A phenylalanine on a helix of the target, a bacterial GAF domain-containing protein, sits amid the side chains of a 75-residue minibinder. The structures and binding outcomes described here are predictions, with no affinity measurements behind them.

Target sequence: MIAGMQVGLFFQRAQTVRKFLAAAVKVAENSYCTDEIRWASPLLASAQQPHVNMSTTLNLVSEMERIASALGAETGGAPGVSLSVVAEKIAKNLGVRNDEVAILAVSTRWRHLHFLVPEALKNIGFVPLSSNSALSARTARESRPEIENNFASTRHATIFESVKVAPDDGGTIQKMVSAPILLDGRVIGVIQVSRKGANPHSAGPDFTSQDLGNILALCKPLGKMLRHIAGE

Starting binder sequence: SMTLDERTAKLLGPANLAIYLTIIRLLNEEGGDPVVIVDQARRELGYSSPEAFRMRVIRIAMKLAPLLEQWEAEQ

Here is the predicted structure of the unmutated complex.
């Protein structure tokens, strides 16, 4: 329980410091020539780390926070905002296809997960929370994000392989990130991000801890949105 | 045991922390060009020299970068 919550908080605090660092880099670049700021070279290198695409994720987090706040201010939810549109923005942000993002809601009353995204699975994709074979159920029960870059070669029975989460021309799911969506310390959903292909190489690059960090950053506003959108 | 916020506050001390927090607040509220934001923070806090203030902001960043790297490595 605690680890998933702490990771989300950790990432947001680090993002604040990175925002300051980026501003300082801009000031340094604008105010001085290269020779005058050689003593700041470590700062310039640190600000240009592989997390550069994190700035687009931060923009999306901010947009999703605004959407979640708007939903909280209205009864019945905000017109014109759909979780499918948000999921498309998530897919673009992460460099995956629209049908490679799945969002499931936890129903504690019925003791299952059910798909909210992709829309095609909304009425047929149910996963018992007690399932020992479904990764989404394990993610929800254990509140533990996981990266599985050998998904197709590991023996597990998941509803995704049985019901095809994505259009058929993309092949099978080769790589997967499964992360809990938390609200107030409770798991209320699961996000799964995948890469499909004929084999691990053709599916694209492995998911990294940086990808997981980006996904976890999106989980906080997702939790707020799901509170107002998803039923139990 | 110490949060990143607590480590940041301890590392910077009160005056540098006020600069850091003011700039973060303005970045969040206004958006736009960081050069303009930093000068706005200078005016709010009452610092008279734009160049000295910009150098101080850069020095604060130099302190924070390794702290962030160390903190992330510990997680």
């Amino acid at each position: 329980m605690i680890a998933g919550m702490q990771v989300g908080l950790f990432f947001q605090r680090a993002q604040t410091v990175r925002k300051f660092l980026a501003a300082a880099v801009k000031v340094a670049e604008n105010s001085y020539c290269t020779d005058e700021i050689r003593w700041a070279s470590p700062l310039l290198a640190s600000a240009q780390q592989p997390h550069v695409n994190m700035s687009t994720t931060l923009n999306l987090v901010s947009e999703m926070e605004r959407i979640a706040s708007a939903l909280g201010a209205e009864t019945g939810g905000a017109p014109g905002v759909s979780l499918s549109v948000v999921a498309e923005k998530i897919a673009k942000n992460l460099g995956v296809r629209n049908d490679e993002v799945a969002i499931l809601a936890v129903s504690t009353r019925w003791r299952h997960l059910h798909f909210l995204v992709p829309e095609a699975l909304k009425n047929i994709g149910f996963v018992p929370l007690s399932s020992n074979s479904a990764l989404s159920a394990r993610t929800a029960r254990e509140s533990r994000p996981e990266i599985e870059n050998n998904f197709a070669s590991t023996r597990h029975a998941t509803i995704f392989e049985s019901v095809k989460v994505a259009p058929d021309d993309g092949g099978t799911i080769q790589k997967m990130v499964s992360a809990p969506i938390l609200l107030d310390g409770r798991v209320i959903g699961v996000i799964q991000v995948s890469r499909k292909g004929a084999n691990p190489h053709s599916a694209g690059p492995d998911f990294t801890s940086q990808d997981l960090g980006n996904i976890l950053a999106l989980c906080k506003p997702l939790g707020k949105m799901l509170r107002h959108i998803a039923g139990e | 045991s110490m949060t990143l916020d607590e480590r940041t506050a301890k590392l910077l001390g009160p005056a540098n922390l006020a600069i850091y927090l003011t700039i973060i607040r303005l970045l969040n509220e206004e958006g736009g060009d960081p050069v303009v934001i930093v000068d706005q923070a200078r005016r709010e806090l009452g610092y008279s020299s734009p160049e000295a203030f910009r150098m101080r902001v850069i020095r604060i960043a130099m302190k924070l970068a390794p702290l962030l790297e160390q903190w992330e490595a510990e997680q």

That residue, target Phe20, is surrounded by Tyr20, Ile23 and Ile24 of binder helix 2 and Val57, Ile60, Ala61 and Leu64 of helix 4. Binder helix 1 meets target Arg13, Ala14 and Val17, while helix 3 lies against target Ala23, Lys26, Val27 and Asn30. Each candidate carries swaps in the binder and is compared with the best design so far.

The first candidate, Leu4→Ile, Tyr20→Arg and Leu64→Glu, is expected to hurt greatly. Binder Leu4 had rested against target Arg13, Ala14 and Val17, and binder Tyr20 and Leu64 against target Phe20. No reliable binding arrangement emerges, possibly because two charged side chains replace the covering of a nonpolar ring.

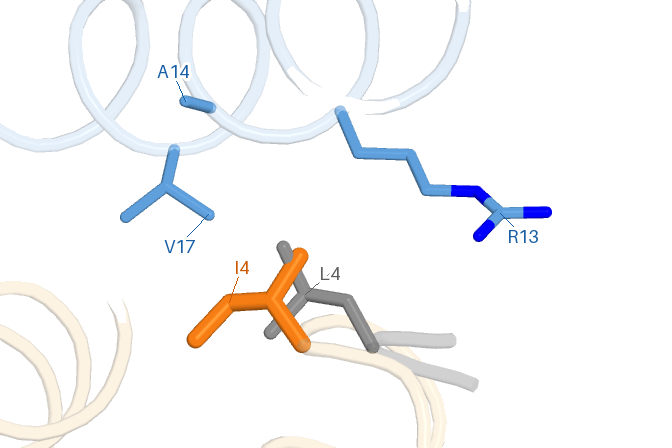
Leu4→Ile near target Arg13, Ala14 and Val17, with the old side chain gray, the new one orange and target residues blue. These views use one predicted model apiece and draw its polar contacts as dashes; only those that persist from model to model count as bonds in the text.

Ala65→Glu with Glu72→Arg is inferior by the score, and the binder's placement becomes uncertain. In helix 4, Ala65 had touched target Leu21, and in the binder's tail Glu72 had formed a salt bridge with target Arg18. Either a carboxylate beside leucine or an arginine facing arginine could be responsible.

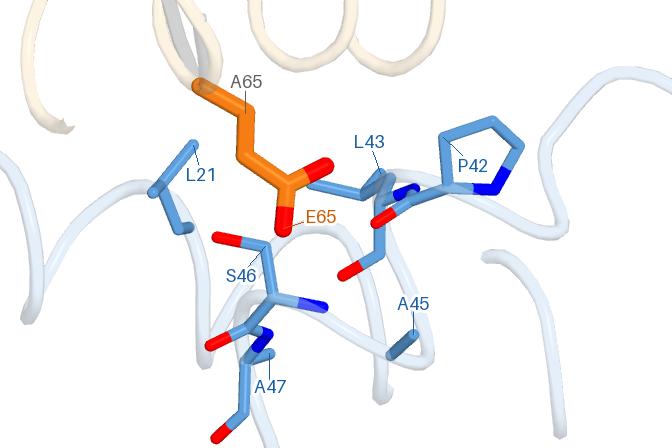
Ala65→Glu, laid onto the earlier pose, near target Leu21, Leu43 and Ala47.

Glu69→Phe together with Glu72→Asp is expected to help. Position 69 in helix 4 trades a hydrogen bond to target Gln49 for packing against target Leu43, Ser46, Ala47 and His51, a partly nonpolar surface that plausibly suits a ring. Binder Asp72 keeps the salt bridge to target Arg18. The binder shifts, gaining contact with target Ile37 and a salt bridge from its Arg59 to target Glu36. Both swaps are carried forward.

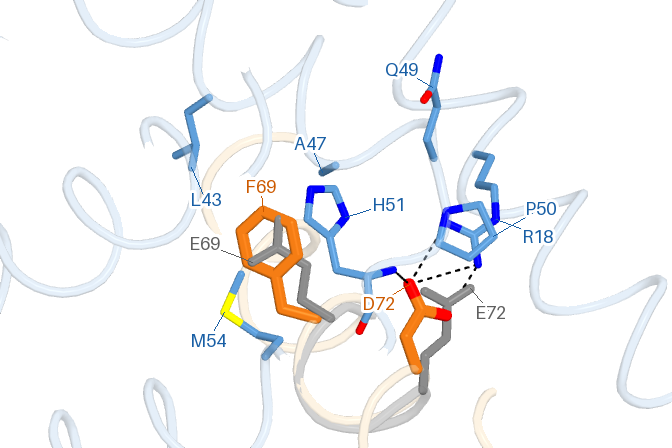
Glu69→Phe and Glu72→Asp near target Arg18, Leu43, Ala47 and His51, with the old binder laid onto the new pose.

The combination of Asp5→Glu, Ile24→Gln and Ile58→Asp is far inferior by the score and yields no dependable pose. Glutamate could in principle preserve binder Asp5's salt bridge to target Arg13. The likelier cost is polarity where binder Ile24 had covered target Thr16 and Phe20, and where Ile58, in helix 4, had met target Val27, Ala28 and Ile37.

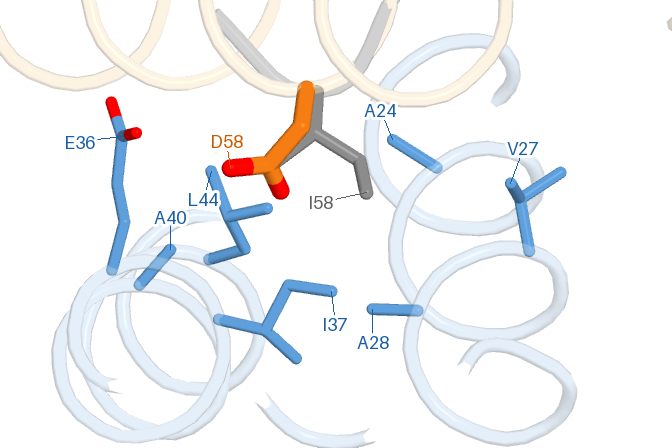
Ile58→Asp, laid onto the earlier pose, near target Val27, Ala28 and Ile37.

Leu4→Tyr, Tyr20→Lys and Arg59→Ile are expected to hurt badly. The swaps put a bulkier residue where the binder met target Ala14 and Val17, place a charge at the former contact with target Phe20, and remove the partner of target Glu36. The model cannot place this binder with confidence, and the three effects cannot be separated.

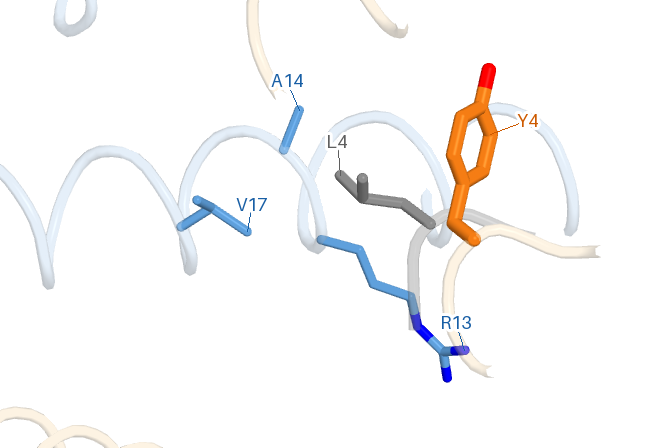
Leu4→Tyr, laid onto the earlier pose, near target Arg13, Ala14 and Val17.

With Tyr20→Met, Met55→Lys and Ala61→Tyr, the design is much inferior by the score, again without a settled pose. Binder Met55 had touched target Ile37, and the small Ala61 had fitted against target Phe20 and Leu44, where tyrosine may lack room. The loss of binder Tyr20's ring beside target Phe20 may also contribute.

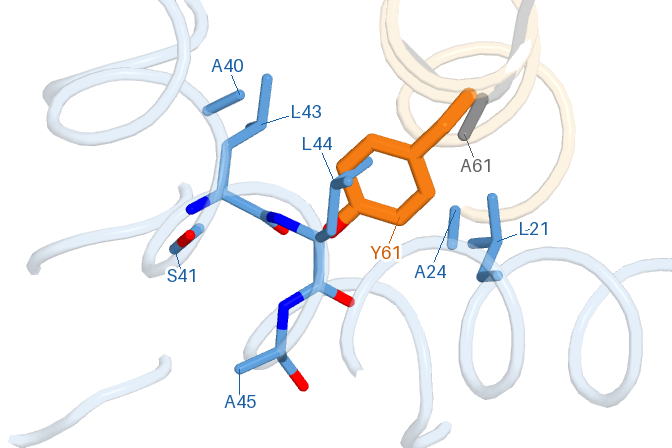
Ala61→Tyr, laid onto the earlier pose, near target Leu21, Ala40 and Leu44.

The candidate bearing Ile23→Val, Ile60→Met and Phe69→Ala is expected to hurt. Binder Val23 and Met60 still reach target Phe20. Ala69, however, gives up the ring's contacts with target Leu43, Ser46, Ala47 and His51 and touches only target Met54 as the binder shifts. The missing ring is the most plausible cause.

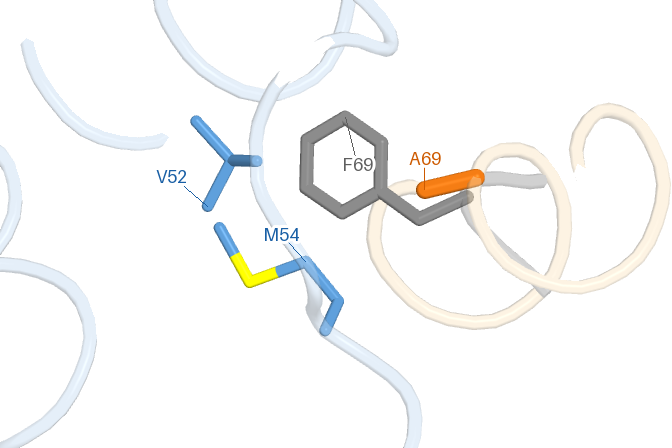
Phe69→Ala near target Val52 and Met54, with the old binder laid onto the new pose.

Leu27→Tyr plus Val57→Phe proves inferior by the score. Binder Phe57 extends its contacts from target Phe20 to Ala23, Ala24 and Val27, but Tyr27 in helix 2 keeps only target Lys19, losing Ala23. Binder Val35 and Val38 also come away from target Asn30 and Val27, which suggests that the added bulk displaces helix 3.

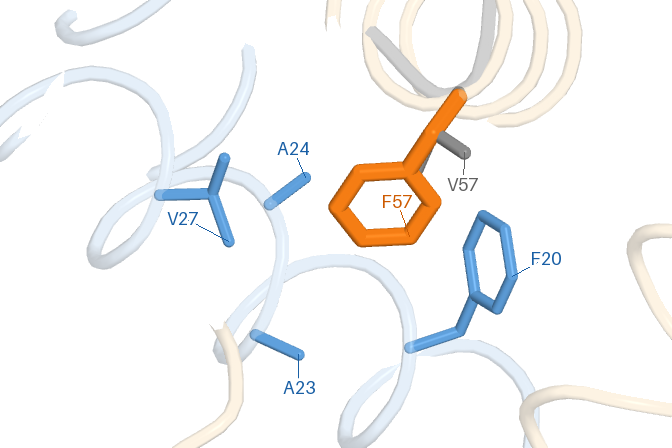
Val57→Phe near target Phe20, Ala23, Ala24 and Val27, with the old binder laid onto the new pose.

Three swaps in helix 4, Met55→Lys, Met62→Val and Pro66→Val, are expected to help greatly. Binder Lys55 stays against target Ile37 and forms a salt bridge with target Glu36, while binder Arg59 loses its own. Val62 moves from target Glu36 and Ala40 to Trp39 and Leu43. Where Pro66 had no steady contact, Val66 reaches target Pro145 and Leu216, and binder Lys10 now pairs with target Asp184.

Valine suits this additional nonpolar surface, and removing proline restores a backbone NH that may steady the helix, though no swap can be credited alone. Lys55 also appeared in a much inferior candidate, so its effect is unresolved. All three swaps are retained.

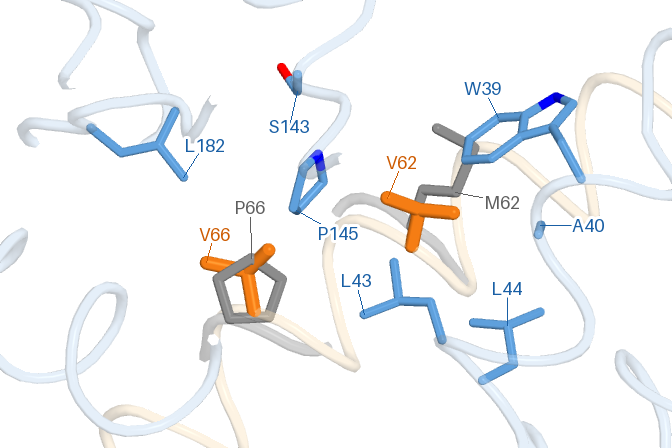
Met62→Val and Pro66→Val near target Trp39, Leu43, Pro145 and Leu182, with the old binder laid onto the new pose.

Leu17→Asn, Leu21→Glu and Glu30→Lys, all in helix 2, give a design that is superior by the score. None of these positions touches the target steadily before or after, so direct contacts do not explain the gain. Elsewhere, binder Arg7 moves away from the like charge of target Lys220 and replaces Lys10 as the salt-bridge partner of target Asp184, which binder Met2 also touches. This becomes the best design so far.

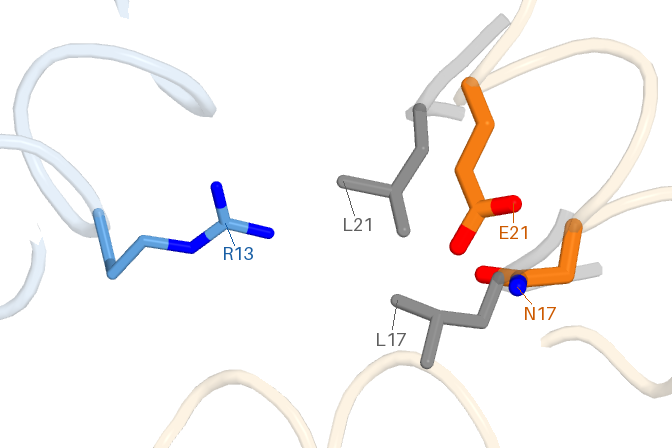
Leu21→Glu and Leu17→Asn, shown with target Arg13.

Lys55→Met, Phe69→Glu and Gln70→Glu are expected to hurt severely. Binder Lys55 by now only grazes the target, and methionine regains packing on target Glu36 and Ile37. Phe69, though, had been lodged among target Leu43, Ser46, Ala47, Pro50, Met54, Gly213 and Leu216. Gln70, at the end of helix 4, had hydrogen-bonded to the backbone of target Pro180 and Leu182. The glutamates keep only the Met54 contact from this set and lie against target Leu58, suggesting that negative charge suits this region poorly.

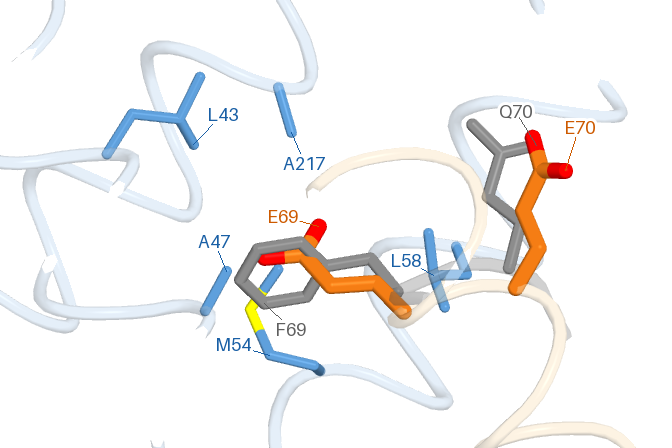
Phe69→Glu and Gln70→Glu near target Leu43, Met54 and Leu58, with the old binder laid onto the new pose.

Pairing Gln70→Glu with Asp72→Glu is far inferior by the score. Binder Glu70 has no steady target contact, and position 72 switches its salt bridge from target Lys224 to Arg18. Helix 1 also lets go of target Asp184. Glutamate matches glutamine in size but lacks the amide that donates hydrogen bonds to backbone carbonyls, which may explain much of the decline.

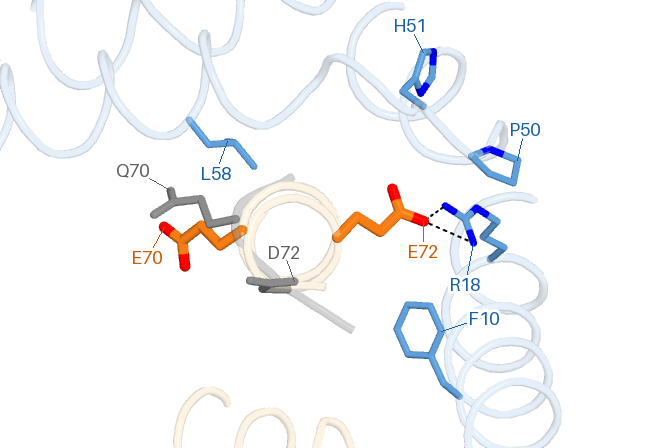
Gln70→Glu and Asp72→Glu near target Phe10, Arg18 and Leu58, with the old binder laid onto the new pose.

For Ala61→Gly and Gln70→Phe, the changes are expected to hurt a great deal. Binder Gly61 barely reaches target Phe20 and Leu44, against which alanine had packed. Phe70 cannot reproduce glutamine's hydrogen bonds and, in a shifted pose, lies against target Val81, Ser82, Val85 and Val86. The new packing apparently does not make up for the lost contacts, and glycine may also weaken the helix.

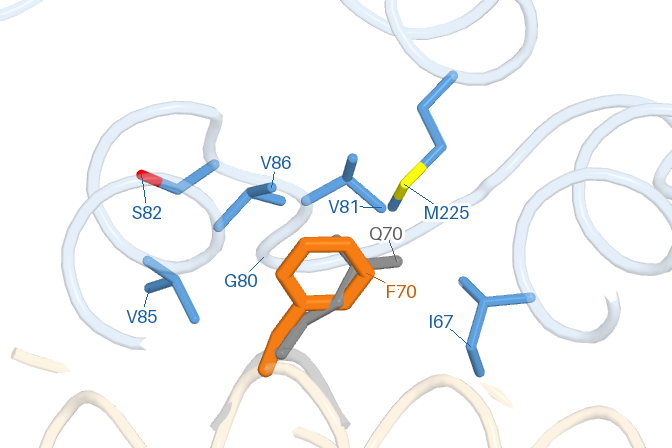
Gln70→Phe near target Val81, Ser82, Val85 and Val86, with the old binder laid onto the new pose.

Lys10→Asn, Val35→Leu and Arg59→Gln leave the score essentially unchanged. In helix 1, Asn10 removes a like-charge approach to target Arg186 and hydrogen-bonds to the backbone of target Asp184. Binder Leu35 keeps valine's contacts with target Val27 and Asn30. Gln59 sheds both a salt bridge with target Glu36, which Arg59 had regained, and a like-charge approach to target Arg144, while binder Asp72 loses target Lys224. Gains and losses may cancel, and the swaps are not kept.

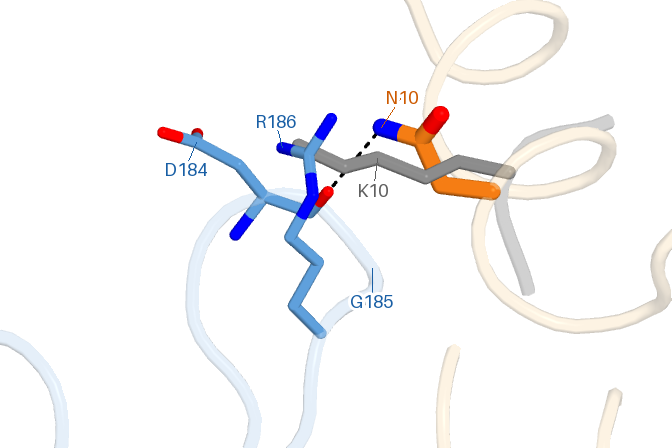
Lys10→Asn near target Asp184, Gly185 and Arg186.

Glu51→Lys with Leu67→Phe, both in helix 4, is expected to hurt. Position 51 loses a marginal contact with target Tyr32. Binder Phe67 keeps leucine's contact with target Leu182 and adds Gly185, but binder Met2 and Leu11 lose target Asp184 and Leu182, respectively. The larger ring may crowd helix 1 away from this surface.

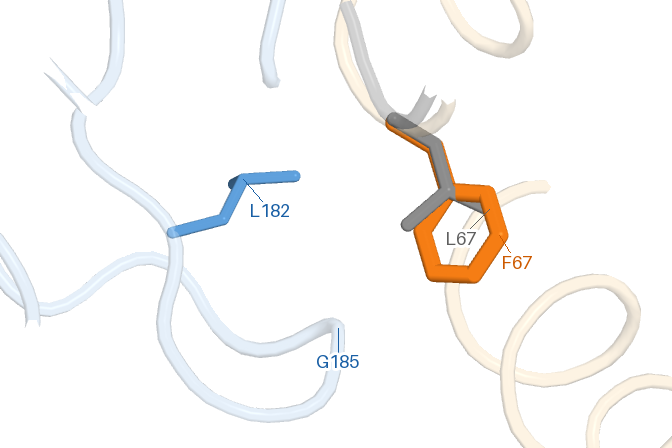
Leu67→Phe near target Leu182 and Gly185.

By the score, Asn28→Glu, Lys55→Arg and Leu68→Val make a far inferior design. Binder Asn28 had hydrogen-bonded to target Lys19, which glutamate scarcely touches despite its opposite charge. Arg55 rests on target Ile37, and Val68 still meets target Val17. Binder Arg7 leaves target Asp184 and again approaches Lys220. The local changes alone do not readily account for so large a decline.

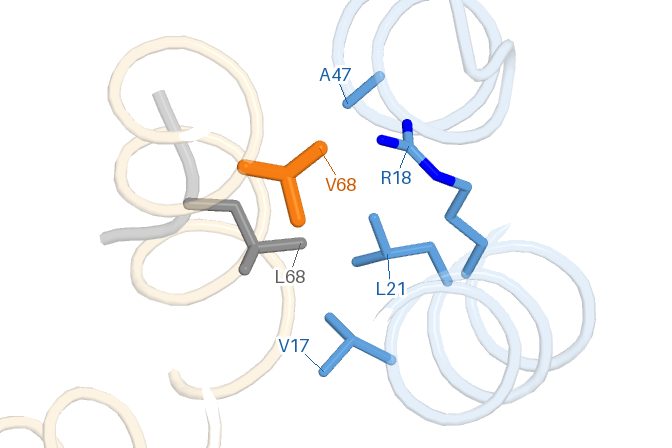
Leu68→Val near target Val17, Arg18 and Leu21.

Lys63→Ser and Val66→Tyr are expected to hurt substantially. The shorter binder Ser63 loses lysine's contact with target Ser143. Val66 had nestled among target Pro145, Pro180, Leu182 and Leu216, whereas tyrosine only brushes target Leu43 and Leu216, and helix 1 loses target Asp184. The ring is probably too large for this pocket.

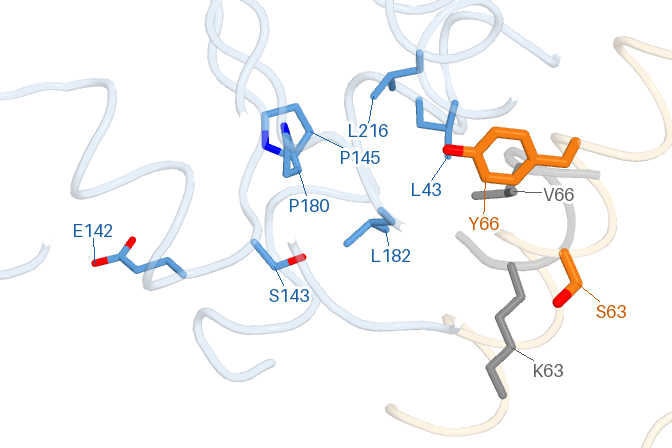
Val66→Tyr and Lys63→Ser near target Ser143, Pro145, Pro180, Leu182 and Leu216.

The best design overall carries Leu17→Asn, Leu21→Glu, Glu30→Lys, Met55→Lys, Met62→Val, Pro66→Val, Glu69→Phe and Glu72→Asp. It is far superior to the starting binder by the score, and its interface is predicted with confidence.

Final binder sequence: SMTLDERTAKLLGPANNAIYETIIRLLNEKGGDPVVIVDQARRELGYSSPEAFRKRVIRIAVKLAVLLFQWDAEQ

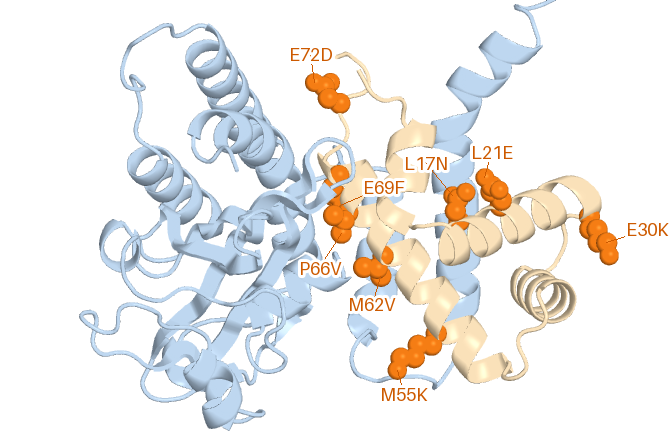
The final complex, with the target pale blue, the binder pale orange and side chains that differ from the start as orange spheres.

The predictions favor a binder that covers target Phe20 with largely nonpolar side chains at positions 20, 23, 24, 60 and 64 and a small alanine at 61, and that keeps isoleucine at 58 against target Val27, Ala28 and Ile37. Further along helix 4, they favor compact valines at 62 and 66 against target Trp39, Pro145 and Leu182, phenylalanine at 69 between target Leu43 and Leu216, and glutamine at 70 for hydrogen bonds to the backbone of target Pro180 and Leu182. At the edges, binder Asp5, Arg7 and Asp72 complement target Arg13, Asp184 and Lys224.

Because every candidate combines swaps, these preferences are inferences. The predictions argue against charged residues around target Phe20 or at binder position 58, aromatic bulk at 57, 61, 66 or 67, and replacing binder Gln70 with glutamate or phenylalanine.